# Substitutions in a minibinder against 3-hexulose-6-phosphate synthase

The target was 3-hexulose-6-phosphate synthase from Selenomonadaceae.

Target sequence: MDKYFIQLALDRMNIEEAIRLTQKVEENVGWIEIGTSLIKEFGMKSVRSFRNAFPEKMLLADMKIIDNARYECDLAFTAGANVVTVMGCGPLITVQLVAETARNANQNFMIDLLNTTEKQQILLRDTFPDAIFCLHTSKDQQERTGDTFRSNDIGWNGRRIAVAGGLNEETLPPIIVQLRPEIFIIGSSITKATNPVAAIRTYQQIIKDNQF

Starting binder: GVLDKLDAIERDLLESYLEMMKYYAENGYPKTANPNATDEEVRAAMTETFTRNVYGLNDPALIDEMIAIAAEAVQ

This is the structural model for those sequences.
Amino acid sequence: MDKYFIQLALDRMNIEEAIRLTQKVEENVGWIEIGTSLIKEFGMKSVRSFRNAFPEKMLLADMKIIDNARYECDLAFTAGANVVTVMGCGPLITVQLVAETARNANQNFMIDLLNTTEKQQILLRDTFPDAIFCLHTSKDQQERTGDTFRSNDIGWNGRRIAVAGGLNEETLPPIIVQLRPEIFIIGSSITKATNPVAAIRTYQQIIKDNQF
Amino acid sequence: GVLDKLDAIERDLLESYLEMMKYYAENGYPKTANPNATDEEVRAAMTETFTRNVYGLNDPALIDEMIAIAAEAVQ
């Protein structure tokens, strides 16, 4: 069975609400994502507050870097993040600078594949073999390209994979078989659940039932 | 030539790739499995992989043209 992590994505709430929710489920999640909305509304205070509250957790800052790569990476890593996101649809050189800055800081980076073409994905895969690649489908993307996830069209063997968006008992089996993800990114279906712990346990059971 | 095989989106991606080759020429190429490879050999191998995998162009003549384009871009 492959080792995996659930990454809890926190968005559209204030810092105190996000920390309280995370405390309820912290034993069930491996990674904590400080979402773009928290970063935009509260700045690096959001990242620092999470590092203070969760000294031992993997913290991902969903920075969505598209420019000014070294400076924005340094902000997040100094605030206590272990991983930053960079947009794969942006300039290739920006991704390169994020990769270098993360390596020099002994930290990681995640390439967000939202709005990338298959050709861009092939180039990113070949250029950045040590990146974490975040594959996800927005509702708008699903309607434009159909409603089925198209994993492995380009081949992701040997790459670190995170998946986000539309994860449920119907979508997870083919995703797990084809991609063998390291990270499952889950947001509102946990954060808005009546019982967040029970919601996470449901995801854990689905993943367990579909691993080889 | 090889550029005539590329649409506008593919040409934009080529420009991004060439910008990266210029960056590597100034700052060092990624390490390869062959520690004795020259910078030119690494760039040529990366450019062949790019041409085959991103554009699906497998004709040796077209690959040679792309390698020459990348070499010119870093001079």

All structures and effects on binding described here were computed, and none has been tested by experiment.

## Glu19Asp and Phe50Asp

The first variant combined Glu19Asp in the binder's first helix with Phe50Asp in its second. Glu19 had only grazed target Ile93, while Phe50 had rested against target Leu123. For this variant, we'd expect far weaker binding than for the starting design. It could not be placed reliably on the target. Putting a carboxylate against a leucine seemed the likelier problem, although neither substitution was tried alone.

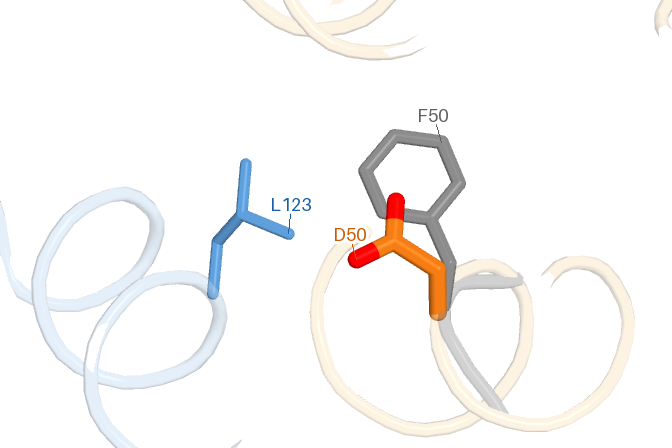
Phe50Asp beside target Leu123, overlaid on the earlier design's pose, with the old side chain gray, the new one orange and the target's residues blue. Here and below, any dashes link polar atoms that lie close in one sampled model; a bond that most other predictions lack is treated as absent in the text.

## Val54Trp

Val54, on the binder's second helix, sat against target Lys119, Ile122 and Leu123. With Val54Trp, the result was a far looser predicted binder than the starting design. No convincing complex emerged, perhaps because an indole could not fit where a compact valine had been.

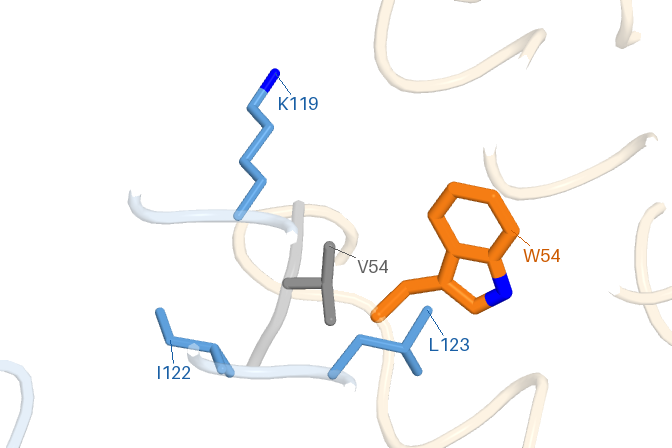
Val54Trp with target Lys119, Ile122 and Leu123.

## Tyr23Phe

Tyr23, on the first helix, lay against target Ile93, Gln96, Leu97 and Glu100 and hydrogen bonded to Arg70 and Glu100. The Tyr23Phe variant was predicted to bind far worse than the starting design. The ring still met Ile93, Gln96 and Leu97, but both hydrogen bonds and the packing against Glu100 were gone. Since only the hydroxyl had been removed, its polar contacts appeared to be a major anchor.

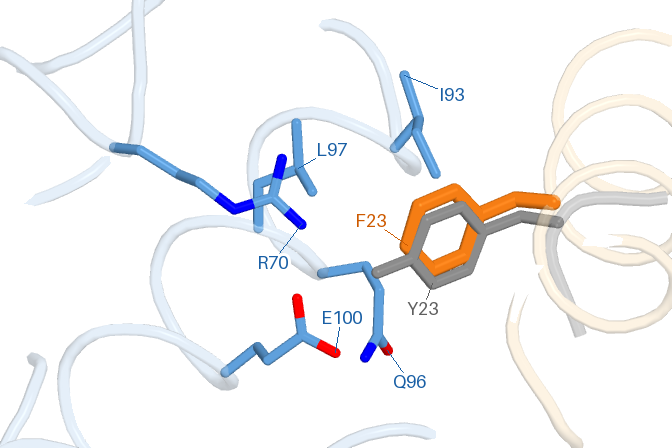
Tyr23Phe among target Arg70, Ile93, Gln96, Leu97 and Glu100.

## Ser16Tyr

Ser16Tyr replaced a small first-helix residue that hydrogen bonded to the backbone of target Leu92. Computed binding was much weaker than for the starting design, and the binder's position became uncertain. A serine has to sit close to reach a backbone, so there was probably too little room for a rigid aromatic ring.

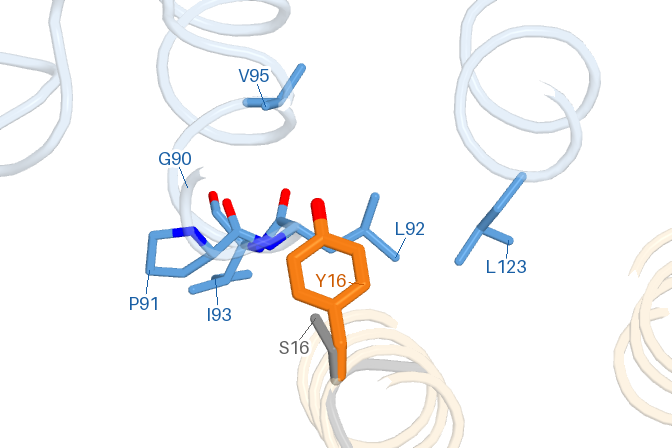
Ser16Tyr overlaid on the earlier pose, near target Gly90, Pro91, Leu92 and Ile93.

## Met20Trp

Met20, one turn along the same helix, contacted target Leu92, Gln96 and Thr127. For Met20Trp, we'd expect binding to be far weaker than the starting design's. There was no dependable bound arrangement to inspect. Methionine can bend to follow an uneven surface, and the broad, flat tryptophan presumably could not.

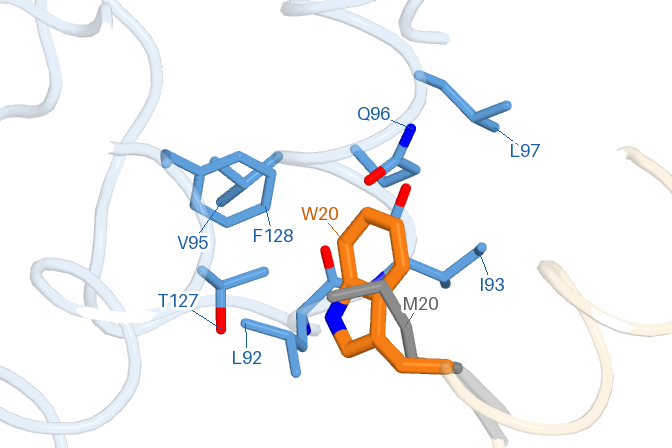
Met20Trp overlaid on the earlier pose, with target residues including Leu92, Ile93, Gln96 and Thr127.

## Glu10Asp

Glu10, on the first helix, lay against target Lys119 and formed a salt bridge with it. Shortening it by one methylene, Glu10Asp, gave a tighter predicted binder than the starting design, and this became the best design so far. Asp10 kept both interactions, so the contacts did not explain the gain. A shorter side chain may have had less freedom to lose on pairing with the lysine.

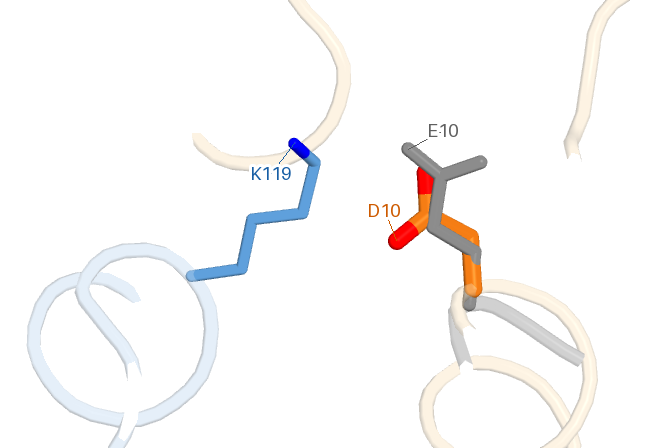
Glu10Asp beside target Lys119.

## Val54Glu

With Asp10 carried forward, Val54Glu replaced the valine lying against target Lys119, Ile122 and Leu123. This variant was predicted to bind much worse than the best design so far and had no well-defined placement. Any attraction to the lysine was probably outweighed by the cost of stripping water from a carboxylate beside two hydrophobic side chains.

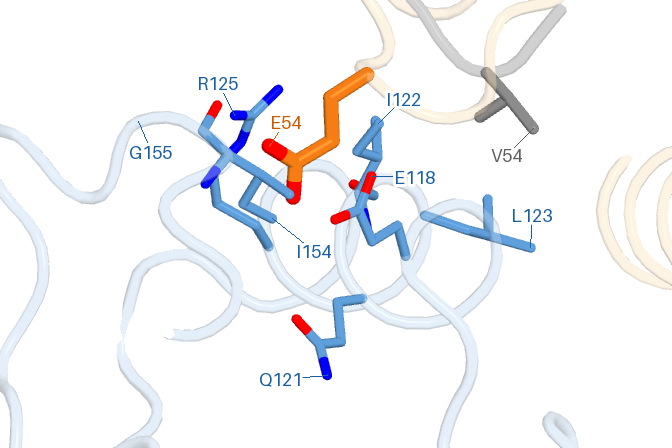
Val54Glu overlaid on the earlier pose, with target residues including Glu118, Ile122, Leu123 and Arg125.

## Val54Trp

Val54Trp was next made in the Asp10 design, where the valine still touched target Lys119, Ile122 and Leu123. The computed result was far weaker binding than for the best design so far, again without a credible complex. The shorter acid at binder position 10 had apparently done nothing to make room for tryptophan.

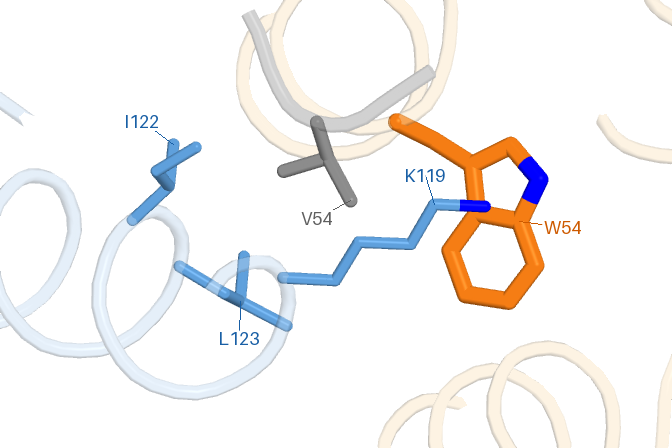
Val54Trp shown against target Lys119, Ile122 and Leu123.

## Val54Asp

Val54Asp put a residue of roughly valine's size into the same contact with target Lys119, Ile122 and Leu123. Here we'd expect much weaker binding than for the best design so far. The variant could not be positioned with confidence. Bulk was an unlikely cause this time, which suggested that the site needed a nonpolar side chain as well as a compact one.

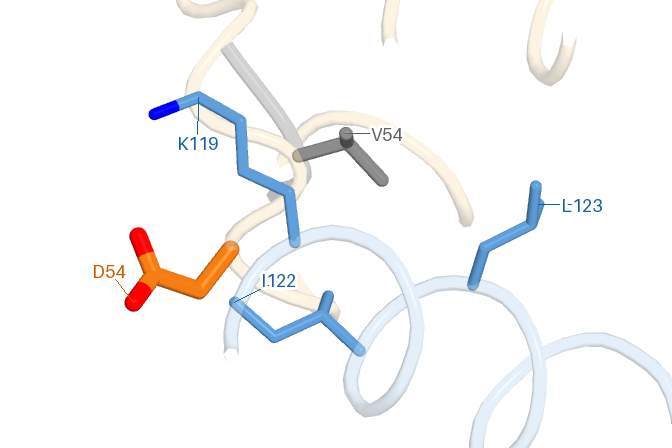
Val54Asp overlaid on the earlier pose, near target Lys119, Ile122 and Leu123.

## Asp10Tyr and Met20Ser

Asp10 lay against target Lys119 and paired with its charge, while binder Met20 now contacted target Leu92, Ile93 and Gln96. Together, Asp10Tyr and Met20Ser produced a far looser predicted binder than the best design so far. Its placement was unreliable. One substitution removed the lysine's charged partner and the other most of a hydrophobic side chain, so either or both could have been responsible.

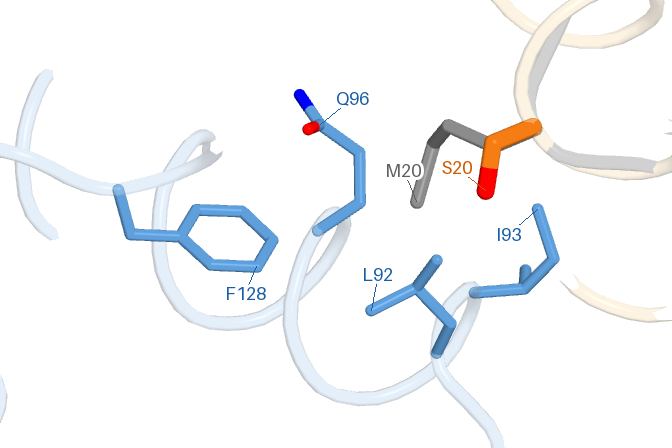
Met20Ser overlaid on the earlier pose, near target Leu92, Ile93, Gln96 and Phe128.

## Ser16Gln

In the Asp10 design, Ser16 only brushed target Leu92. The Ser16Gln variant was predicted to bind better and became the best design so far. Gln16 hydrogen bonded to the Leu92 backbone, although binder Asp10 lost its packing against target Lys119. Glutamine probably had the reach to recover the backbone bond, with a flexibility that tyrosine had lacked.

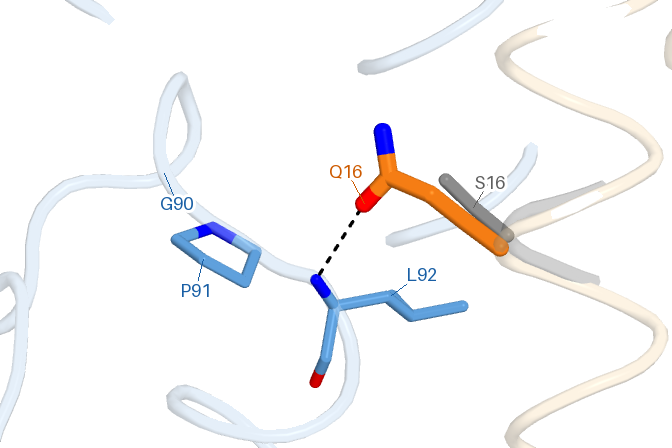
Ser16Gln beside target Gly90, Pro91 and Leu92.

## Met20Leu and Val54Glu

Met20Leu and Val54Glu were made together in the design carrying Asp10 and Gln16. Met20 had touched target Leu92, Ile93 and Gln96, and Val54 had touched target Lys119, Ile122 and Leu123. Computed binding was far weaker than for the best design so far.

Leu20 kept Leu92 and Gln96 but lost Ile93. Glu54 still lay against Lys119 and Ile122, but traded its packing against Leu123 for a hydrogen bond to that residue's backbone. Val54Glu alone had already fared badly and might have accounted for the loss, leaving the effect of leucine unresolved.

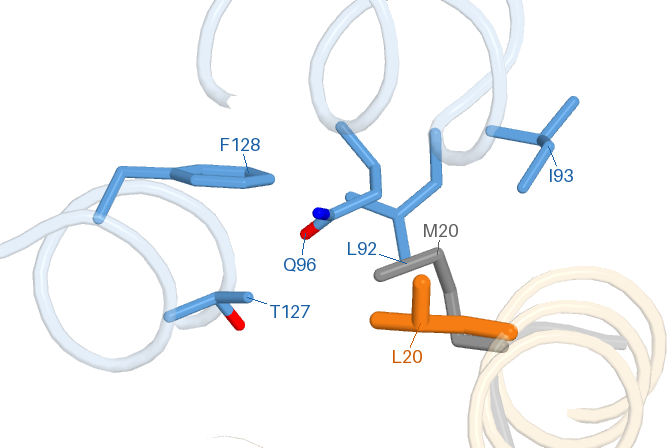
Met20Leu among target Leu92, Ile93, Gln96, Thr127 and Phe128.

## Tyr17Phe

Tyr17, on the first helix, made only glancing contact with target Leu92 and Leu123. For Tyr17Phe, we'd expect binding on par with the best design so far, and the substitution was not kept. Phe17 grazed Leu123 alone. Unlike the hydroxyl of binder Tyr23, this one had no hydrogen bond to the target, which probably explained why it was dispensable.

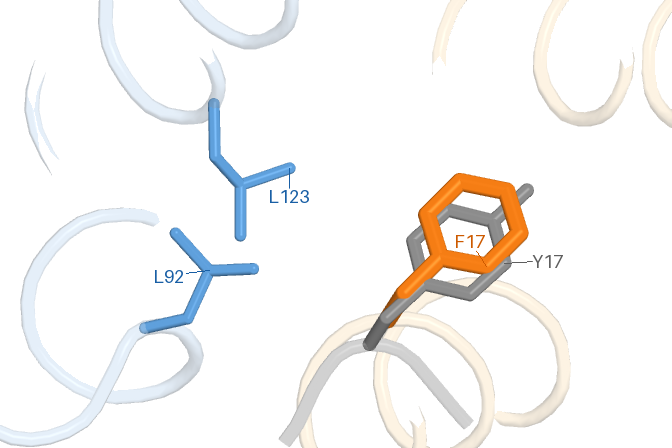
Tyr17Phe near target Leu92 and Leu123.

## Ile9Glu and Tyr55Leu

Neither Ile9, on the binder's first helix, nor Tyr55, on its second, had touched the target consistently. Combining Ile9Glu with Tyr55Leu gave a tighter predicted binder than the best design so far, and both were carried forward.

Glu9 hydrogen bonded to target Thr117, a loop residue, and lay against both Thr117 and Lys119. Leu55 made no lasting contact, and binder Val54 lost its packing against Lys119. Extending the interface with an acid near that lysine was a plausible source of the gain, but the two substitutions were never separated.

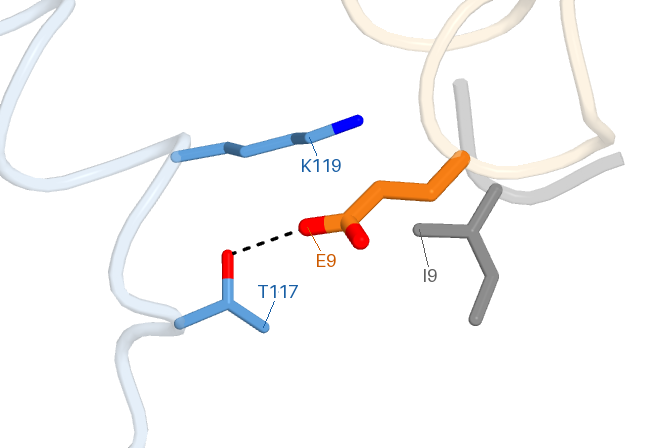
Ile9Glu beside target Thr117 and Lys119.

## Tyr17Trp

Tyr17Trp enlarged the ring that still only skimmed target Leu92 and Leu123. The variant was predicted to bind about as well as the best design so far, which stayed unchanged. Trp17 settled against Leu123, and binder Val54 regained its contact with target Lys119, but the extra packing apparently brought no net benefit.

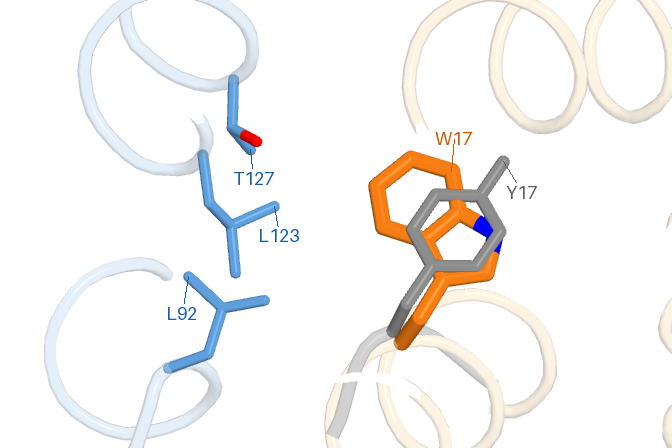
Tyr17Trp near target Leu92, Leu123 and Thr127.

## Tyr17Thr

Tyr17Thr exchanged the same ring, with its light contacts to target Leu92 and Leu123, for a small polar side chain. Computed binding was essentially unaltered from the best design so far, and tyrosine was retained. Thr17 brushed the same two leucines. Binder Leu13 gained contact with target Leu123, while binder Met20 gained target Thr127 and lost Ile93. With three different replacements tolerated, position 17 seemed peripheral.

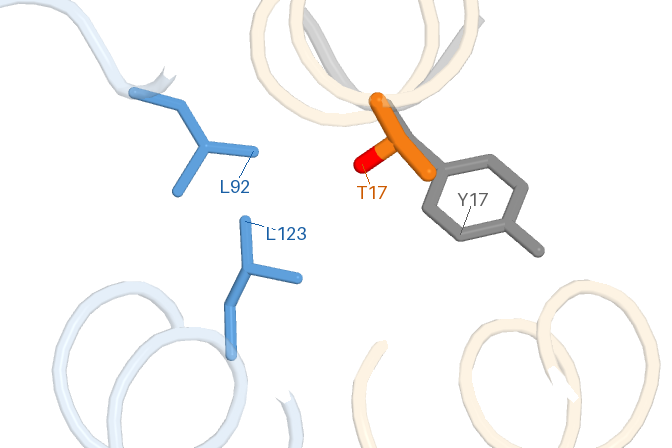
Tyr17Thr near target Leu92 and Leu123.

## Leu13Glu

Leu13, on the first helix, rested against target Lys119. For Leu13Glu, we'd expect far weaker binding than for the best design so far. No reliable complex was obtained. Although an acid might seem a natural partner for lysine, the leucine probably covered the hydrocarbon part of that side chain. Another carboxylate one turn from binder Glu9 and Asp10 may also have been repelled by them.

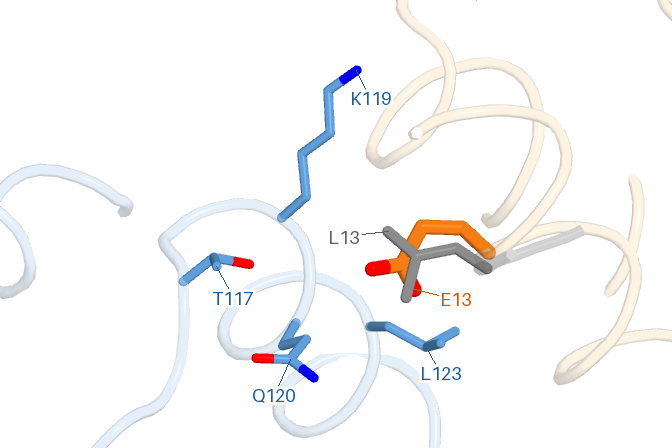
Leu13Glu with target Thr117, Lys119, Gln120 and Leu123.

## The final design

The best design overall carried Ile9Glu, Glu10Asp, Ser16Gln and Tyr55Leu. It was predicted to bind far better than the starting design, and its interface was modelled with confidence.

Final binder: GVLDKLDAEDRDLLEQYLEMMKYYAENGYPKTANPNATDEEVRAAMTETFTRNVLGLNDPALIDEMIAIAAEAVQ

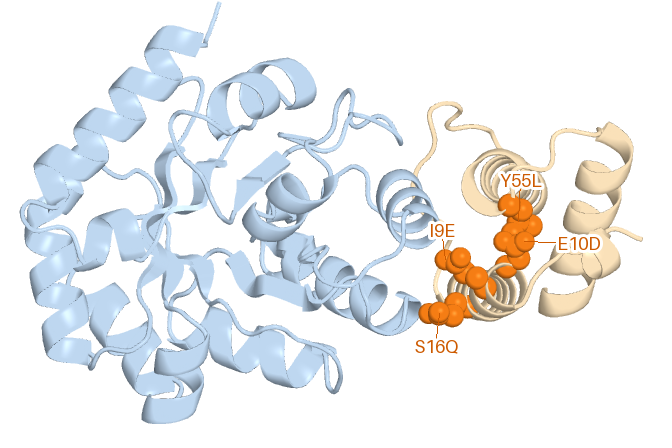
The whole final complex, with the target pale blue, the binder pale orange and the side chains that differ from the start as orange spheres.

## What the predictions favored

The predictions favored a closely fitted hydrophobic center supplied by both binder helices. On the first, flexible Met20 lay across target Leu92, Ile93 and Gln96, and Leu13 covered target Lys119. On the second, aromatic Phe50 met target Leu123, and compact Val54 met target Ile122 and Leu123.

Around that center, they favored polar side chains of suitable reach. The clearest case was tyrosine at binder position 23, with its hydroxyl engaging target Arg70 and Glu100. Glutamine suited position 16, facing the target's Leu92 backbone, and aspartate suited position 10, facing Lys119. Glutamate at position 9 reached target Thr117, though it was assessed only alongside Leu55. Binder Tyr24 and Asn53 hydrogen bonded to target Gln96 and Asp126, respectively, but were never varied. Position 17 tolerated change without rewarding it.

The predictions argued against large aromatics at binder positions 16, 20 and 54, against removing the Tyr23 hydroxyl, and against acids at positions 13 and 54, and probably 50. Even beside the same target lysine, the favored design kept its acids at the edge of the contact and nonpolar side chains in the middle.